User: A lone tryptophan sits on a strand at this site on a nitrogen fixation protein from Rhodoblastus. I have a 64-residue minibinder to compare with its variants.

Target: MPYDDDLLCPGAPPWTEGAVVFGVVSRVAGRLQVDWLETKTPATPDILALTGDTPPASVLRTAAKCPESCCAHFDGDECQLIGRLVAALAPVASARLPCPIRGECRWFWQEGLAACGRCSQLATQDDHADIALREAARPR

Starting binder: NREEREFQRFLDENADDLEYILIWARLARRLKIAPGANSRMNRAFRRHRRLLIEFVEEADAAAQ

Folding the sequences together gives this model.
């Protein structure tokens, strides 16, 4: 039976120990959308190298075990980052598409599909993120 | 031929995004990206699969 200490953080960067890729960012004509994988895949050096000179964090969505109390966003019971993102962003319809880590996702466990409606419009590294998104992502 | 002309139109229409097209095509060959009805790159890959793979292989060979 899974416990909440087995949950993954979908905001983890690709170099995190044990990271898995669960989505790919589409950036055609400037539109950002996350395309989910059918199954999660280990974020191996081979896969990370496929992005060439482009940072993997800007085109791959990766997840790793939630560090809970070791994370600046975690307040003992829940992740404050996803709460702030849900408050700051409007949801998008792509949230309903299957996500390969949904059953083990900290953000989904805590906020349900409301989290997915924000997660699906994010890149882990987004140099063009607006002020509201940057403020929501800032540790507190 | 017609297939090649359609692919060239796709590249011309997306000229500002060619690097992302290459990255996405490399990823799509290695990963099983779920079919999303709204994903332009999944549709492009299904529609132009052979020519996108050749485009990637040519780009990879040039980088050696």
């Amino acid at each position: 039976m899974p416990y909440d200490d087995d949950l993954l953080c979908p905001g983890a960067p690709p170099w995190t120990e044990g990271a898995v890729v669960f989505g790919v960012v589409s950036r055609v004509a400037g539109r950002l959308q996350v395309d989910w994988l059918e199954t999660k895949t280990p974020a191996t050096p081979d896969i990370l190298a496929l992005t060439g000179d482009t940072p993997p964090a800007s085109v791959l969505r990766t997840a790793a075990k939630c560090p809970e109390s070791c994370c600046a966003h975690f307040d003992g019971d829940e992740c404050q980052l996803i709460g702030r993102l849900v408050a700051a962003l409007a949801p998008v319809a792509s949230a309903r598409l299957p996500c390969p880590i949904r059953g083990e996702c900290r953000w989904f466990w805590q906020e349900g599909l409301a989290a997915c409606g924000r997660c699906s419009q994010l890149a882990t590294q987004d140099d063009h993120a607006d002020i509201a998104l940057r403020e929501a992502a800032r540790p507190r | 031929n017609r297939e090649e002309r359609e692919f060239q139109r796709f590249l011309d229409e997306n000229a500002d995004d060619l690097e992302y097209i290459l990255i996405w095509a490399r990823l799509a060959r290695r990963l099983k990206i779920a079919p999303g009805a709204n994903s332009r790159m999944n549709r492009a890959f299904r529609r132009h699969r052979r020519l996108l793979i050749e485009f990637v292989e040519e780009a990879d060979a040039a980088a050696q």

Model: All structures and binding effects here are predicted by computation, and none is measured in a laboratory. Each variant is compared with the template, the best design so far.

User: What does S39H do in the binder's loop before helix 3?

Model: Computed binding stays about the same. Binder S39 hydrogen-bonds to target D35, whereas histidine finds no lasting partner. Binder D17 and Y20 also lose contacts along target R27 to A29. The serine's bond appears dispensable here, and the starting design remains the template.

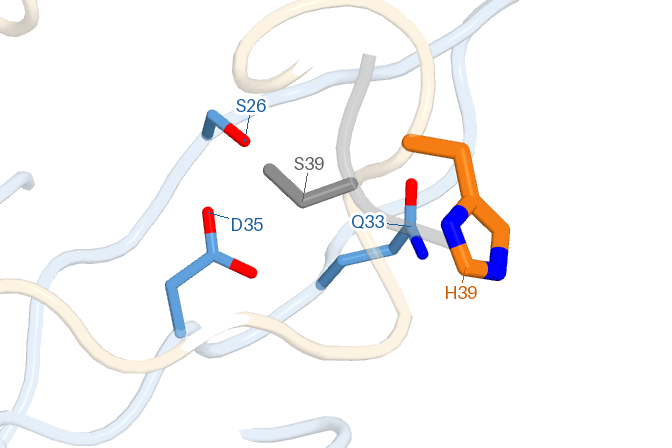
S39H near target S26, Q33 and D35, with the old side chain gray, the new one orange and target residues blue. Each close-up shows one of several predicted models, with close polar atoms joined by dashes; the text goes by what most predictions agree on, which may be fewer bonds.

User: How about L31R in that loop, with R40A in helix 3?

Model: The pair is expected to hurt binding. In the template, binder L31 rests against target L37 and T41, and binder R40 lies near the similarly charged target R31. The variant cannot be placed reliably, so its contacts are unknown. Putting a charge in place of a packed leucine may be costly, but neither mutation is isolated, and neither is kept.

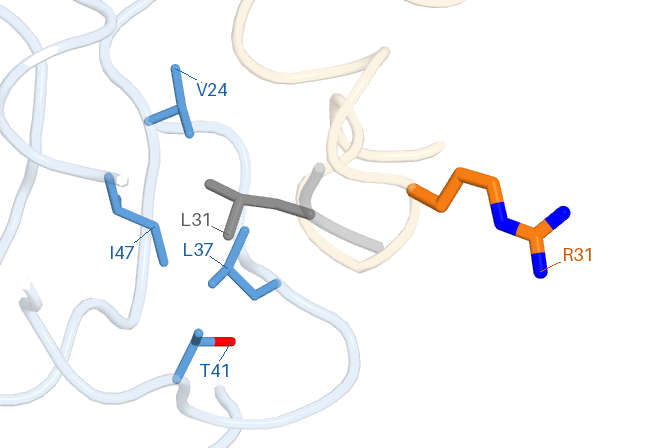
L31R, with the variant laid onto the template's pose, near target V24, L37, T41 and I47.

User: And Y20E in helix 2, together with S39N?

Model: Predicted affinity is essentially unchanged, so the template stays. Binder Y20 lies against target R27 and V59, while glutamate instead meets target S26 and hydrogen-bonds to the backbone of R27. Binder N39 preserves the bond to target D35. The new contacts may offset the lost ones, which include those of binder D17 with target V28 and A29.

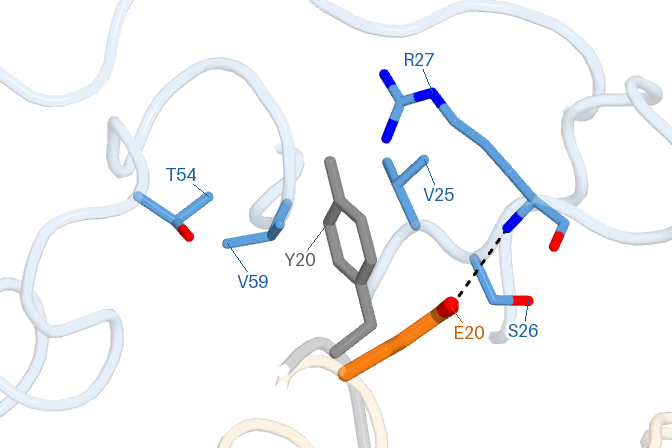
Y20E beside target S26, R27, T54 and V59.

User: What happens with R30K in helix 2?

Model: Computed binding holds level, and R30 is retained. Both arginine and lysine lean on target L50, probably through the hydrocarbon stretch that each carries beneath its charged tip.

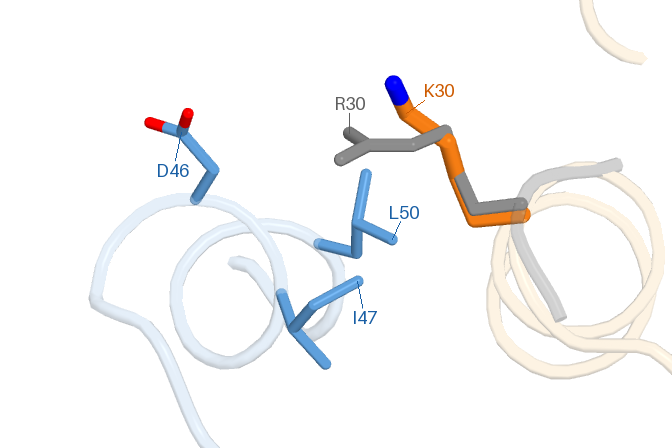
R30K next to target D46, I47 and L50.

User: What about E19I in helix 2 with A34I in the following loop?

Model: This variant is expected to be a stronger binder and becomes the template. Binder I19 gives up glutamate's hydrogen bond to target T54 and only grazes that residue. Binder I34 keeps the backbone bond to target W36 and adds packing against W36, L37, E38 and P98. Elsewhere, binder N14 and R26 gain hydrogen bonds to the backbones of target A29 and L50, respectively. This comparison alone cannot divide the credit between the mutations.

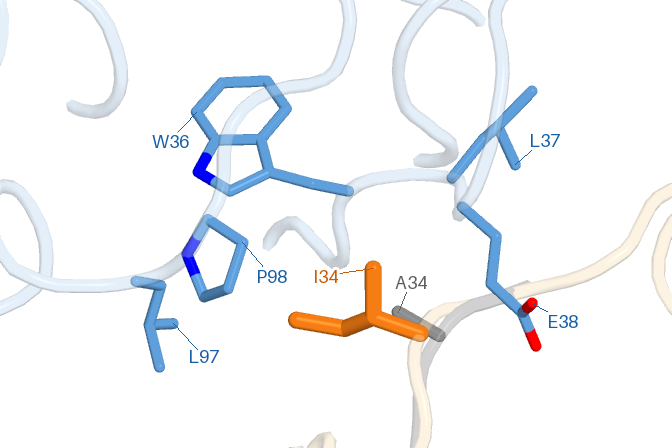
A34I among target W36, L37, E38, L97 and P98.

User: How does M41Y in helix 3 fare?

Model: It is predicted to destabilize the complex and is dropped. Binder M41 fits against target S26 and V28, but tyrosine keeps only S26. Binder N14, D17 and W24 also lose contacts with that stretch of the target. A flexible methionine plausibly follows this surface better than a rigid ring.

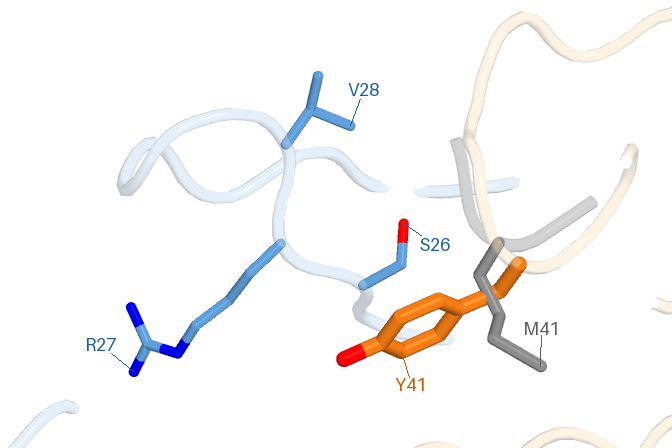
M41Y beside target S26, R27 and V28.

User: What does R40S do?

Model: Computed binding goes down, so R40 stays. Serine keeps the backbone hydrogen bond to target Q33 and the contact with target V28. It removes the positive charge near target R31, but also the packing against that residue. The long side chain may be worth more here than relief from repulsion.

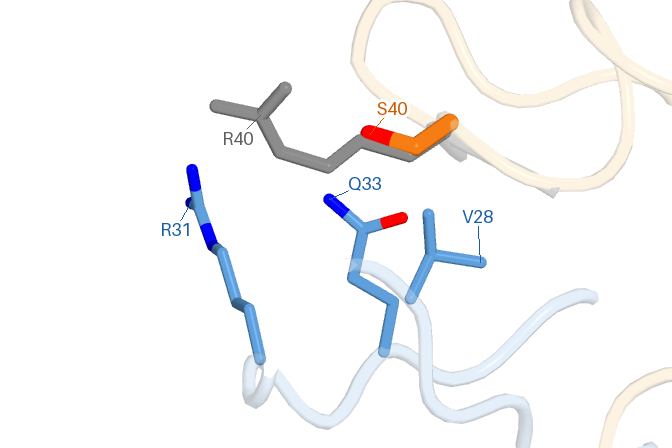
R40S near target V28, R31 and Q33.

User: And if R40S comes with M41F?

Model: The combination is expected to reduce affinity and is not carried forward. Binder S40 now only brushes target V28 and loses its backbone bond to target Q33. Binder F41, like the tyrosine, reaches target S26 but not V28. That fits a preference for methionine, although R40S is already unfavorable alone, leaving the phenylalanine's share uncertain.

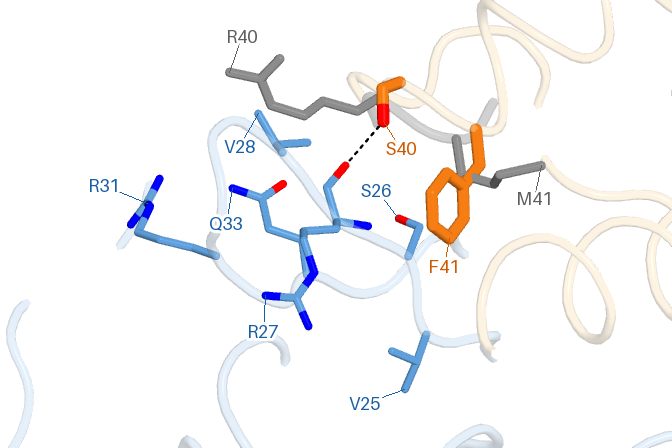
R40S and M41F alongside target S26, V28, R31 and Q33.

User: What comes of I34A, which restores the loop's alanine?

Model: Computed binding goes up, making this the template. Alanine retains the backbone bond to target W36 while shedding the isoleucine's packing, and binder S39 gains a backbone hydrogen bond to target D35. Perhaps the smaller residue lets the loop settle better along the strand. Only E19I now differs from the start, so it accounts for the earlier gain, though its faint contact with target T54 does not explain why.

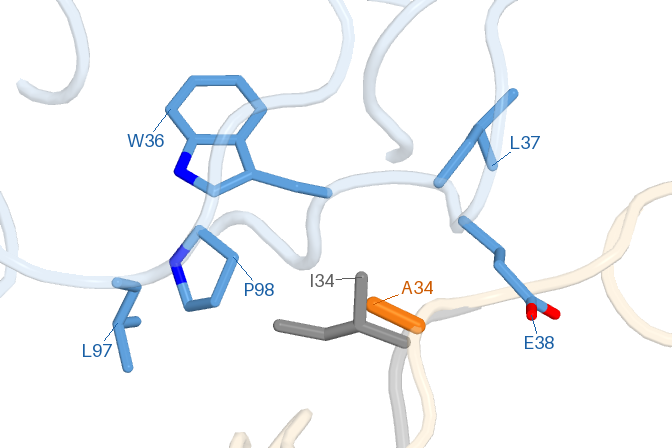
I34A among target W36, L37, E38, L97 and P98.

User: What about D17M, in the loop before helix 2?

Model: This is expected to be a much weaker binder, and D17 is kept. In the template, the aspartate forms a salt bridge with target R27 and a hydrogen bond to the backbone of target G30. Methionine makes neither and scarcely reaches R27. Binder S39 and M41 lose contacts too. The likely lesson is that this spot suits a short, negatively charged side chain that accepts hydrogen bonds.

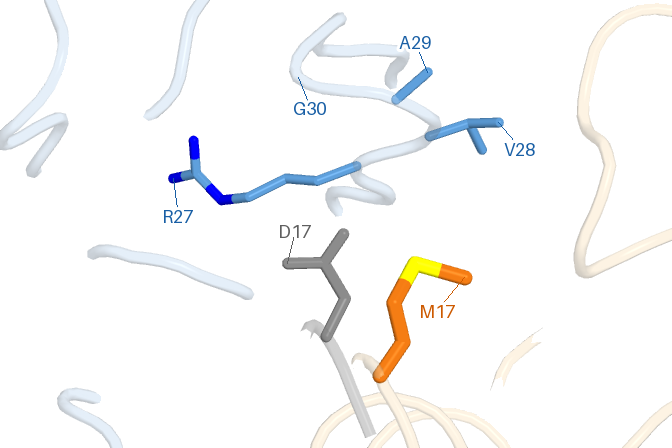
D17M beside target R27, V28, A29 and G30.

User: How does L31Y compare?

Model: It is predicted to destabilize the complex severely, so the template stands. Leucine nestles against target L37 and T41, whereas tyrosine lies against target I47 and L50, and the binder shifts position. Binder Y20 loses target R27 and V59, while binder D17 picks up new hydrogen bonds. The ring is probably too bulky for the leucine's place.

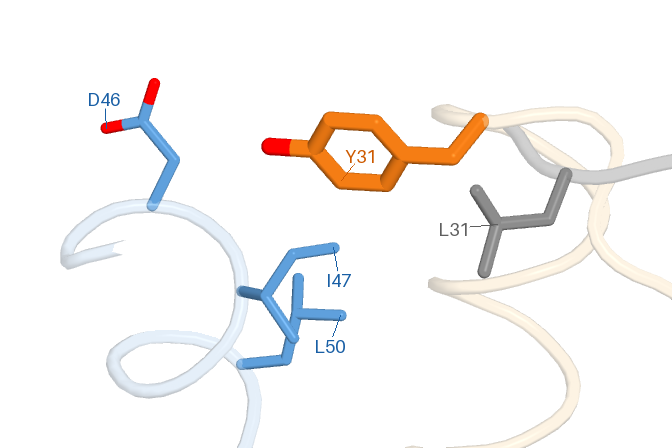
L31Y, with the old binder laid onto the new pose, near target D46, I47 and L50.

User: What do Y20D and R40E do together?

Model: They leave predicted affinity about where it is, and neither is adopted. Binder D20 loses the tyrosine's packing and only skims target R27. Binder E40 keeps the backbone bond to target Q33 and ends the charge conflict with target R31, but no longer touches target V28. More favorable charges may balance the lost packing, a compensation that neutral serine at position 40 would offer less of.

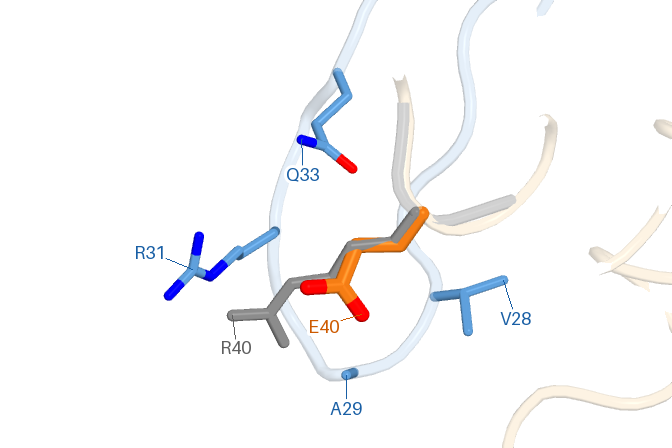
R40E near target V28, A29, R31 and Q33.

User: And N42A in helix 3?

Model: This mutation is expected to enhance affinity, and it joins the template. Asparagine and alanine both make only glancing contact with target D35. The differences lie elsewhere: binder W24 now packs against D35 and hydrogen-bonds to it, and binder R26 adds packing with target L50. Trimming position 42 may let the tryptophan and aspartate approach each other, an indirect effect.

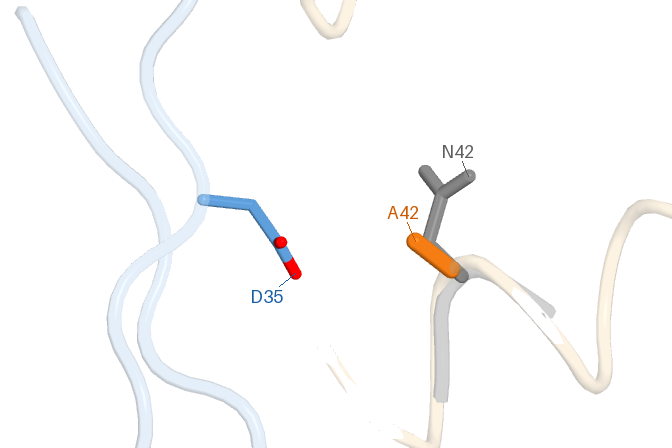
N42A beside target D35.

User: What is the effect of A25L in helix 2?

Model: Modelled binding shows no real change, so A25 stays. Neither side chain holds a contact with the target. Binder K32 gains a salt bridge to target E38 and binder L31 reaches target I47, while binder W24 and R26 lose contacts, with no evident net benefit.

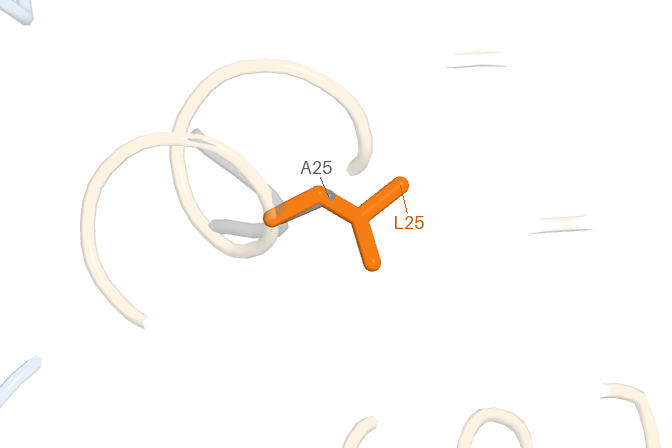
A25L, with no target residue close enough to be drawn.

User: How about K32R, in the loop after helix 2?

Model: It is expected neither to help nor to hurt, and K32 remains. Both residues lie against target E38 and bond with it backbone to backbone. Arginine adds a salt bridge to E38, but such pairs often yield little where water competes for the charges.

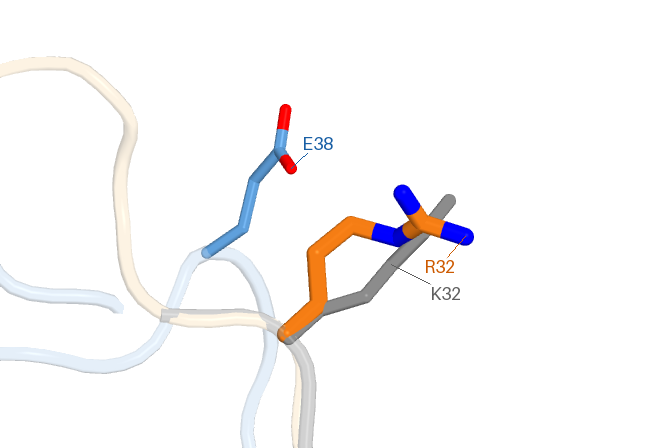
K32R next to target E38.

User: What does R30A do?

Model: Computed binding is about equal, and the template is unchanged. Binder R30 forms a salt bridge with target D46 and rests on target I47 and L50, while alanine merely grazes L50. The contacts do not explain why that loss is tolerated, but with R30K it suggests a permissive position.

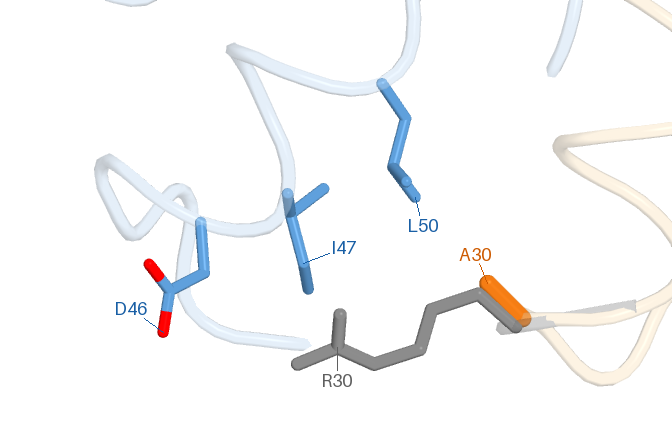
R30A next to target D46, I47 and L50.

User: Which design ranks best overall, and what does this target want from a binder?

Model: The template carrying E19I and N42A ranks best. It is expected to be a far stronger binder than the start, and its interface is modelled with confidence.

Best design: NREEREFQRFLDENADDLIYILIWARLARRLKIAPGANSRMARAFRRHRRLLIEFVEEADAAAQ

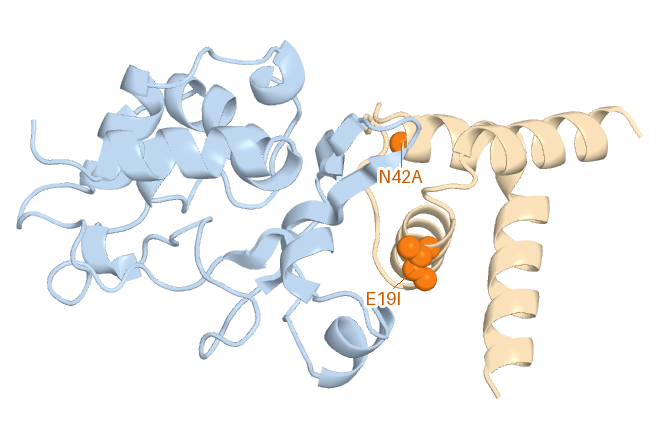
The whole final complex, with the target pale blue, the binder pale orange and the side chains changed by E19I and N42A as orange spheres.

The predictions favor aspartate at binder position 17, near target R27, although its salt bridge is not a steady feature of the final model. They also favor leucine at 31 against target L37 and T41, methionine at 41 against target S26 and V28, and arginine over serine at 40. Isoleucine is preferred to glutamate at 19, and small alanines suit 34 and 42.

In the model, binder I23, W24 and L27 supply hydrophobic packing across target V24, L50, V59 and L60, though no variant tests them. Binder positions 32 and 34 pair their backbones with target E38 and W36, while 20, 25, 30, 32 and 39 tolerate the replacements tried. The predictions disfavor aromatic rings at binder 31 and 41, methionine at 17 and extra bulk at 34, even when that bulk adds contacts.